The target is an aldehyde-activating protein from Pseudomonadota: MLNASCHCGNIQLTIPKPESLTSCNCSICHRLAALWGNYPPQDVLLNIGQGGTEIYSHGDEYIHFHRCRKCGCTTHYTLTEKAGREKTAVNFRMVDPAAAQDIKVRRFDGADTWTFIDE

The starting binder is an antibody Fv, with its heavy chain (HC) and light chain (LC) each numbered sequentially: VH: EVQLVESGGGLVKPGGSLRLSCAASGFTFSSRAMHWVRQTPEKRLEWVATITKDGSKTYFPDSVKGRFTISRDNAKNSLYLQMNSLRAEDTAVYYCARLAAGDLQLFTGRIDVWGQGTTVTVSS VL: DIVMTQTPLSLSVTPGQPASISCKSSQRLKGFLDLDSLNWYLQKPGQSPQLLIYYADVRDSGVPDRFSGSGSGTDFTLKISRVEAEDVGVYYCMQNVRPPLTFGGGTKVEIK

Predicted structure:
């Protein structure tokens, strides 16, 4: 199991080690510099402290991006009911780099082709 | 009404060249990545080329890489396929194809619109 | 490359009867969010292909609910609960996980 947290510790997640991470080049993922580990929601143990969370959603509103209200880190996203699927993606920028250094990163062209590239 | 209309097909000898065009209308052309997909006489579908919405990146299978070039003119709502060093196995109906939008949409990347097709025959 | 294999090559179906088409991939079709990036297209006689199903089981807008997709990983199925005359044509599966994008060989559906 791996631990992830925002910078101030208000949001903490406990997750299994994934087979790979996704690096997406779409507009929001580029700005976040995020690396996504994808999970069934039940595999993510989430603890939200007194600082609380904030949600950002855009476009067709399939995705809720969650961030720490205190330090501003985007820690994970969840799918809305509109998506008809249940997934939680954890931002591995919230994981200690040493704990994640051996995990394969797959590059995804979310901006244009919606395919994995350079594989 | 969304339309994609291909043109430029015809009969060509092996080793020859053709340039296909696709005129797009009824949507914001510059907001969509595009494919060329061909259908052989045996009715198999084969991906031929992809271009990103701003034209900055292109992708090809090994079977046509180095012989085909894909380009677009967003001001003219037009997609092009330059085919050089044509071979008999390039004989097919060529479709231009629009990809679904990628603006944080979860279910994008599929071909959501196909053109009418233009026929290319490579024969002696 | 990901090879897509469709069976059967053809079906002859009495109107109102169900039809089932299999598509198998040589590799797991784990796309974005580990979702299956498998699409189904129908080409009616004399027409261009048209989208039916994407992400294995999501019907495109306007597609009748007698069409359904299922499966995961490497094994996928398209079902037509009651075949109608307008469903005649060639059905193709296609993966868009990564280039080269590849199609199945097609399944011709006819009315007998």
């Amino acid at each position: 199991m791996l631990n992830a947290s925002c910078h101030c510790g208000n949001i903490q997640l406990t997750i299994p080690k994934p087979e790979s991470l996704t690096s997406c080049n779409c507009s929001i993922c580029h700005r976040l510099a995020a690396l996504w580990g994808n999970y069934p929601p039940q595999d993510v143990l989430l603890n939200i402290g007194q600082g609380g969370t904030e949600i950002y959603s855009h476009g067709d509103e399939y995705i809720h991006f969650h961030r720490c209200r205190k330090c501003g880190c985007t820690t994970h996203y969840t799918l809305t009911e509109k998506a008809g699927r249940e997934k939680t993606a954890v931002n591995f920028r919230m994981v200690d780099p040493a704990a994640a250094q051996d995990i394969k990163v797959r590059r995804f062209d979310g901006a244009d082709t919606w395919t994995f590239i350079d594989e | 009404e969304v339309q994609l209309v291909e043109s430029g097909g015809g009969l060509v000898k092996p080793g020859g060249s053709l340039r296909l065009s696709c005129a797009a209308s009824g949507f914001t052309f510059s907001s969509r990545a595009m494919h060329w997909v061909r259908q052989t006489p045996e009715k198999r579908l084969e991906w031929v080329a992809t271009i990103t919405k701003d034209g900055s990146k292109t992708y090809f299978p090994d079977s046509v890489k180095g012989r085909f070039t894909i380009s677009r003119d967003n001001a003219k709502n037009s997609l092009y396929l330059q085919m050089n060093s044509l071979r008999a196995e390039d004989t097919a109906v060529y479709y231009c194809a629009r990809l679904a939008a990628g603006d944080l949409q979860l279910f994008t990347g599929r071909i959501d619109v196909w053109g009418q097709g233009t026929t290319v025959t490579v024969s002696s | 490359d990901i090879v897509m294999t469709q069976t059967p090559l053809s079906l002859s179906v009495t109107p109102g009867q169900p039809a089932s088409i299999s598509c198998k991939s040589s590799q797991r079709l784990k796309g974005f969010l580990d979702l299956d990036s498998l699409n189904w297209y129908l080409q009616k006689p004399g027409q261009s292909p048209q989208l039916l199903i994407y992400y294995a089981d999501v019907r495109d807008s306007g597609v009748p609910d007698r069409f359904s997709g299922s499966g995961s990983g490497t094994d996928f199925t398209l079902k037509i609960s009651r075949v109608e005359a307008e469903d005649v044509g060639v059905y193709y599966c296609m993966q868009n996980v990564r280039p080269p994008l590849t199609f199945g060989g097609g399944t011709k559906v006819e009315i007998k």

All structures and outcomes here are computed predictions, and none comes from an experiment.

## Variant 1: LC D57E

Relative to the starting parent sequence, LC D57E is predicted to strongly disfavor complex formation. LC Asp57, in CDR-L2, forms a salt bridge with target Arg85. Glutamate keeps the charge and adds a methylene, yet the variant cannot be placed reliably on the target. Reach may matter here as well as charge. Aspartate stays.

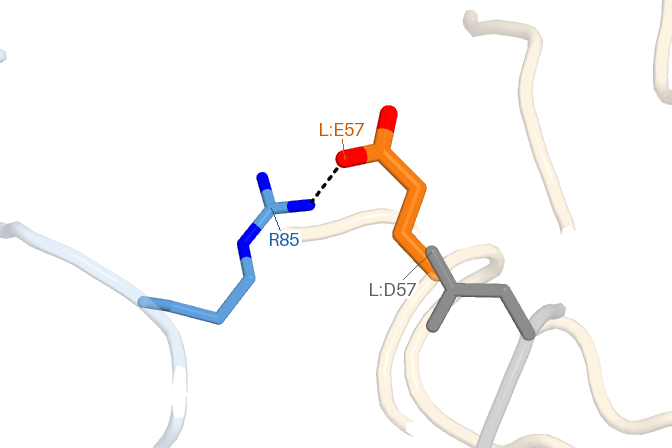
LC D57E beside target Arg85, with the old side chain gray, the new one orange and target residues blue. The close-ups each come from a single predicted structure, whose polar contacts are dashed; some don't hold up in repeat predictions, and the text doesn't count them.

## Variant 2: HC L104F and LC F32A

For HC L104F with LC F32A, predicted binding shows a large loss against the parent sequence. HC Leu104, in CDR-H3, rests against target Ile28 and His58, while LC Phe32, in CDR-L1, meets target Phe108 and Trp114. No dependable complex emerges after the edits. Crowding at the first site or lost aromatic packing at the second could be responsible, and both edits are dropped.

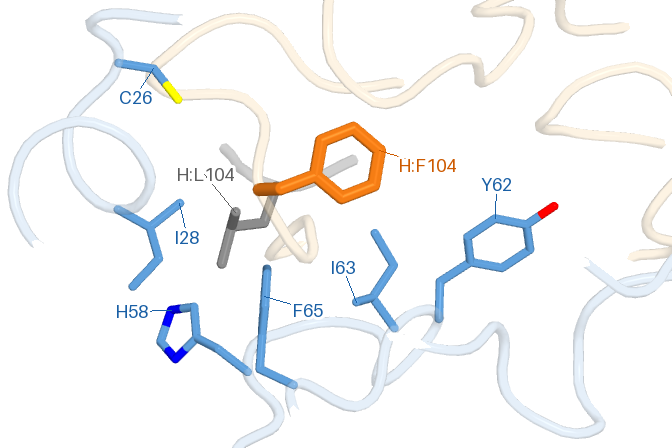
HC L104F among target Cys26, Ile28, His58, Tyr62, Ile63 and Phe65.

## Variant 3: HC L106S

With HC L106S, the binder is expected to grip the target better. The CDR-H3 leucine lies against target Tyr62 and Leu79, whereas serine only grazes Asp60 and Tyr62. The gains appear nearby: HC Asp103 forms a backbone hydrogen bond with target Gly110, and HC Leu104 reaches target Cys26 and Trp114. A smaller, polar residue may let the loop settle more favorably. This becomes the parent sequence.

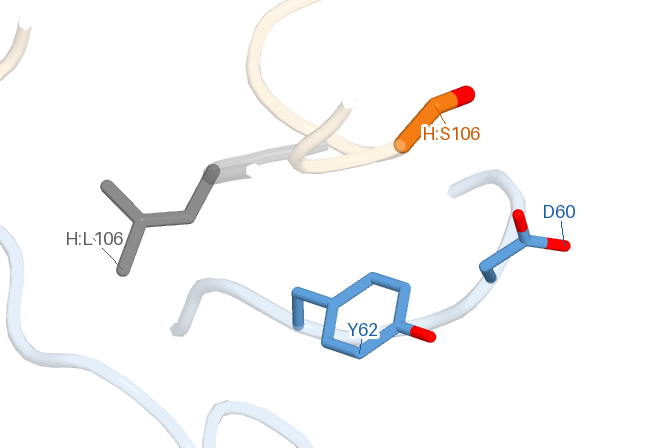
HC L106S near target Asp60 and Tyr62, with the old binder overlaid on the new pose.

## Variant 4: HC Q105G and LC L33A

If HC Q105G and LC L33A are introduced, modelled binding stays about the same. HC Gln105 contacts target His58, while glycine only skims Tyr62 and Ile63. LC Leu33, in CDR-L1, nestles among target Asn38, Tyr77, Leu79 and Lys87, and alanine retains little of that contact. LC Lys30 also loses its links to target Glu19 and Arg106. These losses do not explain the even result. Neither edit is kept.

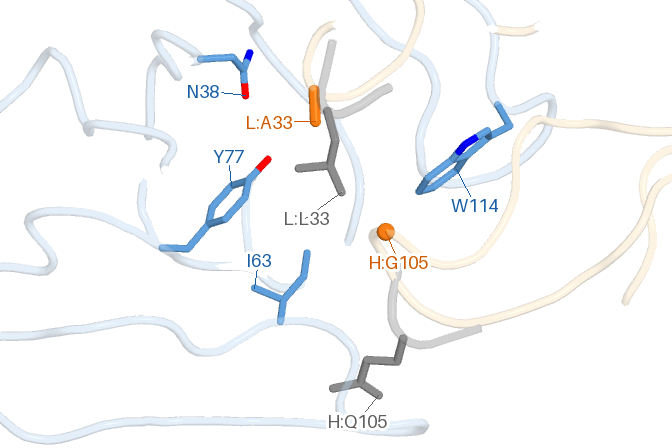
HC Q105G and LC L33A with target Asn38, Ile63, Tyr77 and Trp114, the old binder overlaid on the new pose.

## Variant 5: HC G109D and LC N96S/V97A

The variant carrying HC G109D and LC N96S/V97A is predicted to bind far worse. In the parent sequence, HC Gly109 and LC Asn96 brush target Trp114, and LC Val97, in CDR-L3, shares a backbone hydrogen bond with target Phe116. The variant has no trustworthy bound arrangement. A new charge beside the tryptophan might be costly, but no single edit can be blamed. All are discarded.

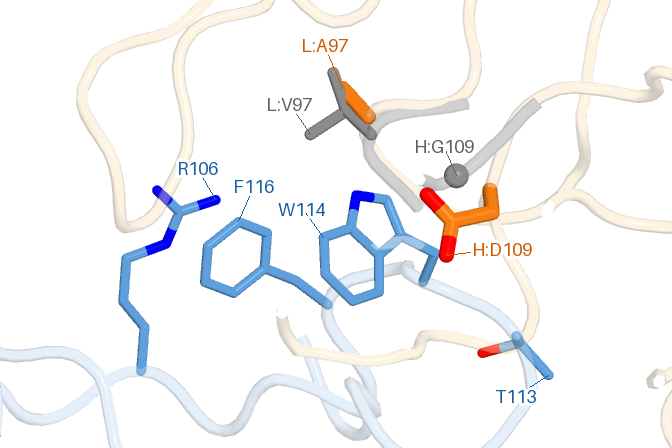
LC V97A and HC G109D near target Arg106, Thr113, Trp114 and Phe116, with the variant overlaid on the earlier pose.

## Variant 6: HC L99Q/G102P/Q105L

HC L99Q/G102P/Q105L has essentially no effect on computed binding. Within CDR-H3, Gln99 keeps leucine's contact with target Thr113 and adds a hydrogen bond to its backbone. HC Pro102 presses against target Ala111 and Trp114, where glycine made little contact, and HC Leu105 trades target His58 for Tyr62. The added contacts bring no net benefit, so the parent sequence stands.

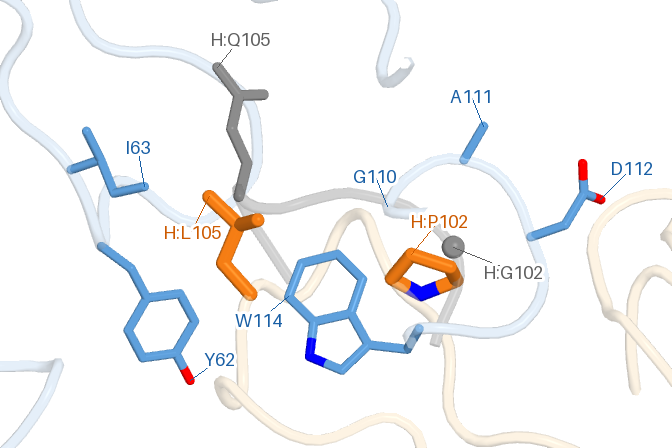
HC G102P/Q105L with target Tyr62, Ile63, Gly110, Ala111, Asp112 and Trp114, the old binder overlaid on the new pose.

## Variant 7: HC F107L and LC P99F

Relative to the parent sequence, HC F107L with LC P99F is predicted to favor complex formation. HC Phe107 touches target Tyr62, Leu79 and Ala83, of which leucine keeps only Ala83. In CDR-L3, a proline that hardly reaches the target gives way to a phenylalanine lying against target Thr113 and Thr115. That new packing plausibly helps, though the edits are not tested separately. Both carry forward.

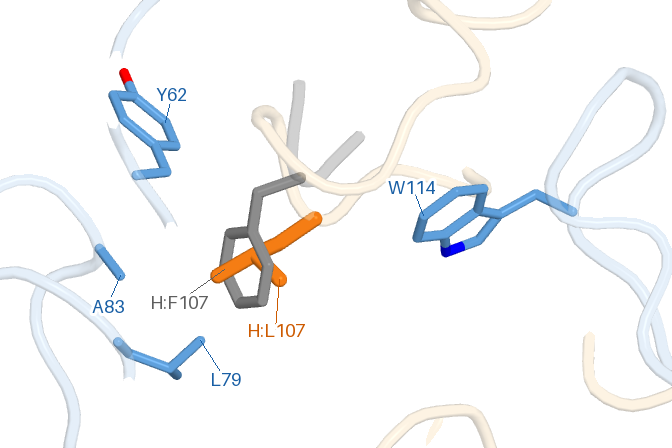
HC F107L beside target Tyr62, Leu79, Ala83 and Trp114.

## Variant 8: LC K30L/V58E/R98H

For LC K30L/V58E/R98H, the predicted result is a gain in binding over the parent sequence. LC Leu30 gives up lysine's salt bridge to target Glu19 but keeps the backbone hydrogen bond to Arg106. LC Glu58 turns valine's faint contact with target Arg85 into packing and a salt bridge.

LC His98 lies against target Phe116 and Glu119, losing arginine's salt bridge to Glu119 but also its close positive charge beside Arg106. Better charge matching around the target's arginines may explain the gain. All three edits join the parent sequence.

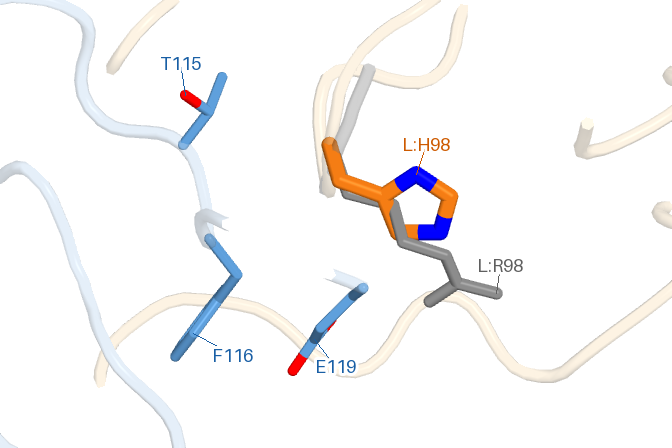
LC R98H near target Thr115, Phe116 and Glu119.

## Variant 9: LC G31A

With LC G31A, the binder's predicted grip is far worse. This CDR-L1 glycine skims target Phe116, and alanine makes only light contact with Phe108, Trp114 and Phe116. On the other chain, HC Gln105 gains contacts, but HC Asp103 loses the hydrogen bonds it now makes to target Ser27 and Gly110. Glycine may permit a loop shape or close approach on which the wider fit depends, and it stays.

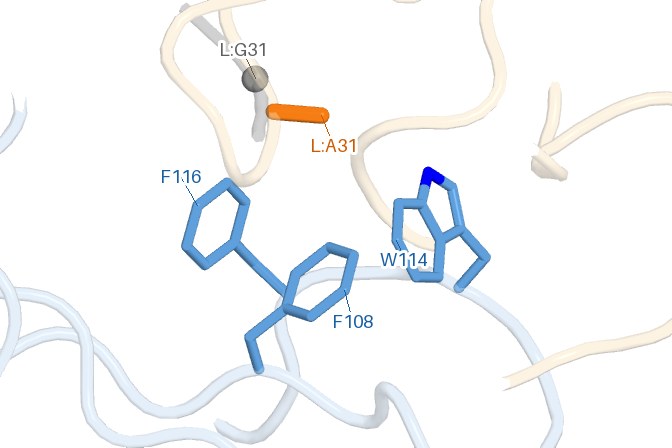
LC G31A beside target Phe108, Trp114 and Phe116.

## Variant 10: LC L33V/E58Y

If LC L33V/E58Y is introduced, binding is expected to weaken sharply. The shorter valine retains target Asn38 and Tyr77 but lets go of Leu79 and Lys87. LC Tyr58 still leans on target Arg85 and hydrogen bonds to the Ala83 backbone, but cannot replace glutamate's salt bridge. HC Asp103 again loses its hydrogen bonds. Any of these losses could contribute, and the parent sequence is retained.

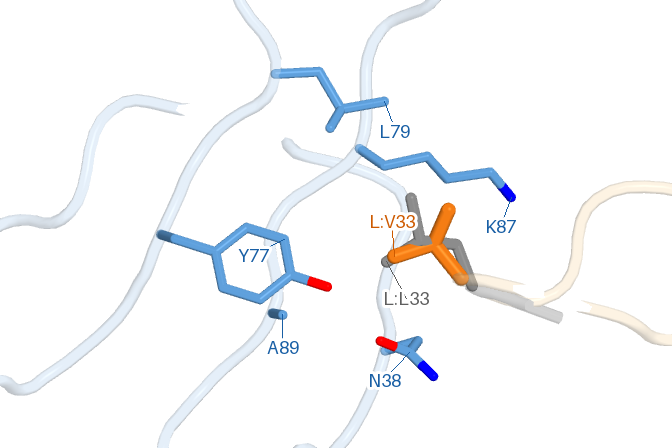
LC L33V among target Asn38, Tyr77, Leu79, Lys87 and Ala89.

## Variant 11: LC L35E/Y55Q/L101N

The LC L35E/Y55Q/L101N variant is modelled as binding worse. LC Glu35 keeps leucine's packing against target Arg85 and Lys87 and adds salt bridges to them. LC Gln55 stays against target Arg85 but lacks tyrosine's hydrogen bond to Trp114, while LC position 101 remains at the fringe of target Thr115. HC Leu107 also slips off target Trp114, so losses around that tryptophan may outweigh the new charge pairs. The edits are dropped.

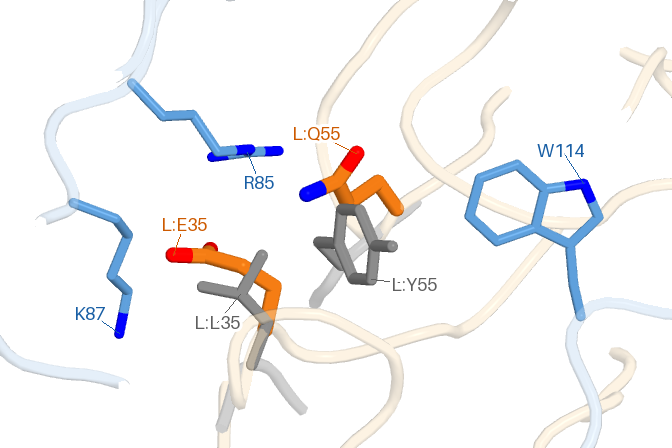
LC L35E/Y55Q with target Arg85, Lys87 and Trp114.

## Variant 12: HC Q105N/G109I and LC L33W

HC Q105N/G109I with LC L33W weakens predicted binding. HC Asn105 meets target His58, where glutamine only grazed Asp60 and Tyr62, and HC Ile109 finds no lasting contact. LC Trp33 keeps target Leu79 and Lys87, hydrogen bonds to Tyr77 and reaches Arg85, but leaves Asn38. Meanwhile HC Asp103 and Leu104 lose target Ser27 and Ile28, respectively. Added bulk may displace CDR-H3. Nothing carries forward.

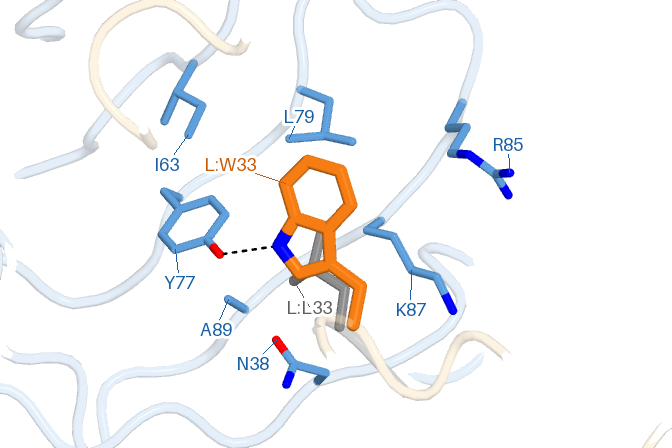
LC L33W among target Asn38, Ile63, Tyr77, Leu79, Arg85, Lys87 and Ala89.

## Variant 13: LC L30R/F99L

Relative to the parent sequence, LC L30R/F99L seems to leave modelled complex formation about unchanged. LC Arg30 gains a salt bridge to target Glu19 and a hydrogen bond to Ser20, perhaps offset by its positive charge near Arg106. LC Leu99 covers target Thr113 and Thr115 as phenylalanine does, and LC Tyr55 loses its hydrogen bond to target Trp114. The parent sequence stays.

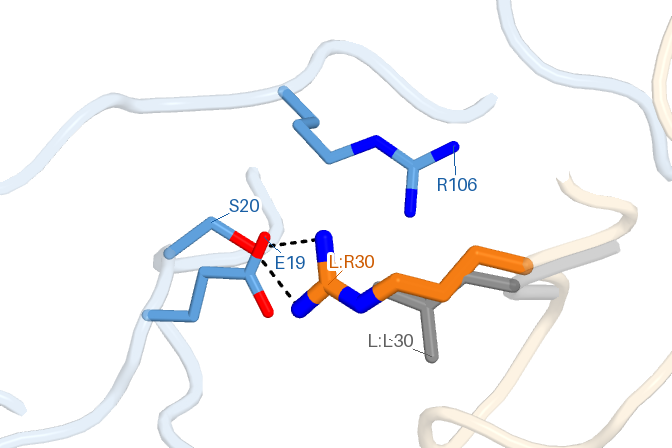
LC L30R near target Glu19, Ser20 and Arg106.

## Variant 14: LC L33A

For LC L33A alone, computed binding shows a loss relative to the parent sequence. Alanine holds target Tyr77 but gives up Asn38, Leu79 and Lys87, and HC Asp103 loses its bonds to target Ser27 and Gly110. The same edit was tolerated alongside HC Q105G in an earlier parent sequence, so the value of leucine's larger surface appears to depend on the rest of the binder. Leucine is kept.

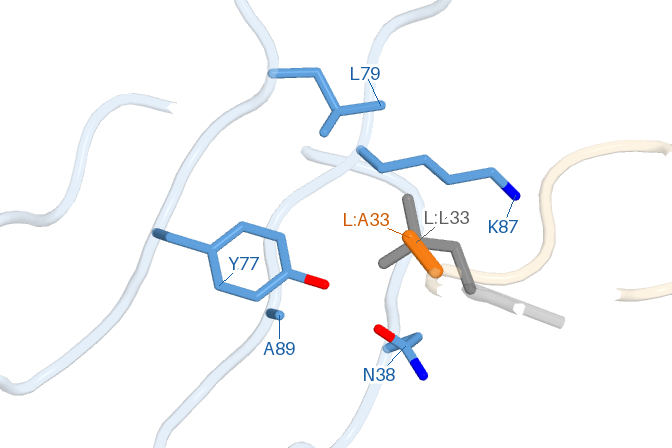
LC L33A among target Asn38, Tyr77, Leu79, Lys87 and Ala89.

## Variant 15: LC F32I

With LC F32I, the binder is predicted to grip far worse. Isoleucine still contacts target Phe108 and Trp114, so the local partners alone do not explain the drop. HC Leu104 gains target Cys24 and Cys29 while HC Asp103 loses its hydrogen bonds, suggesting a shifted fit. A flat ring may seat against this aromatic patch better than a branched chain. The edit is dropped.

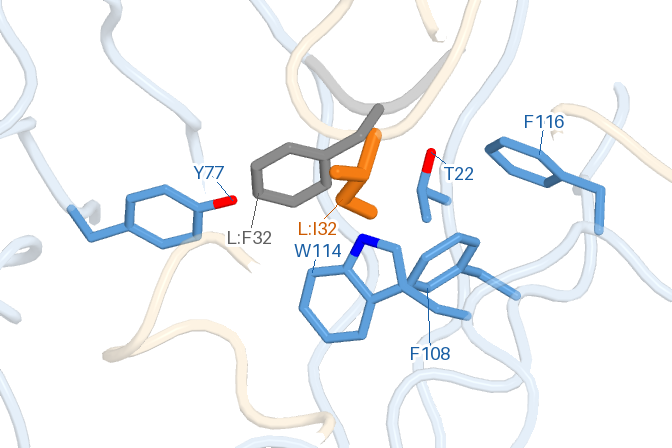
LC F32I with target Thr22, Tyr77, Phe108, Trp114 and Phe116.

## The resulting design

The best design is variant 8, which carries HC L106S/F107L and LC K30L/V58E/R98H/P99F. It has a confidently modelled interface and is predicted to bind far better than the start.

Its sequence is: VH: EVQLVESGGGLVKPGGSLRLSCAASGFTFSSRAMHWVRQTPEKRLEWVATITKDGSKTYFPDSVKGRFTISRDNAKNSLYLQMNSLRAEDTAVYYCARLAAGDLQSLTGRIDVWGQGTTVTVSS VL: DIVMTQTPLSLSVTPGQPASISCKSSQRLLGFLDLDSLNWYLQKPGQSPQLLIYYADERDSGVPDRFSGSGSGTDFTLKISRVEAEDVGVYYCMQNVHFPLTFGGGTKVEIK

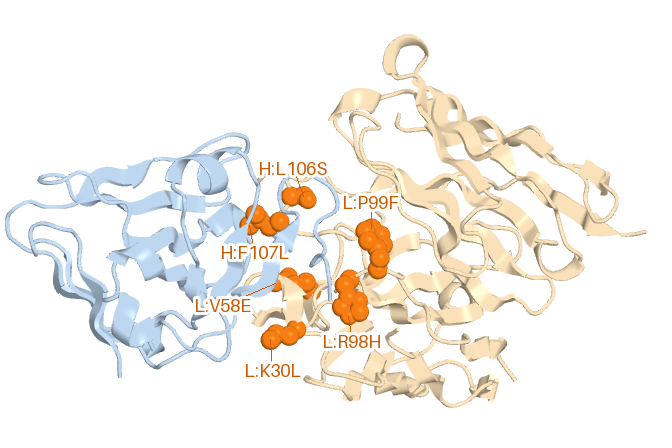
The whole final complex, with the target pale blue, the binder pale orange and side chains that differ from the start as orange spheres.

## What this target wants

The predictions favor a CDR-L1 with glycine at LC 31, an aromatic ring at LC 32 against target Phe108 and Trp114, and, in the final design, leucine at LC 33 among target Asn38, Tyr77, Leu79 and Lys87. Single edits support each choice. Around target Arg85, they favor the acidic LC Asp57 and Glu58, with packing from LC Leu35 and Tyr55, although only Asp57 is tested alone.

In CDR-H3, the predictions prefer small, polar serine to leucine at HC 106, with HC Leu104 and Leu107 supplying hydrophobic contact. They also favor fits that keep HC Asp103 bonded to target Ser27 and Gly110, links that several poorer variants lose. Along target residues 111 to 119, the interface rests on hydrogen bonds from HC Lys53 and the LC Val97 backbone, plus packing from HC Thr52 and Leu99, LC His98 and a sizable hydrophobic residue at LC 99.

The predictions argue against enlarging LC Gly31, removing the ring of LC Phe32, trimming LC Leu33 or lengthening LC Asp57. Even a conservative edit can unsettle the modelled interface, and extra salt bridges are no guarantee of better predicted binding.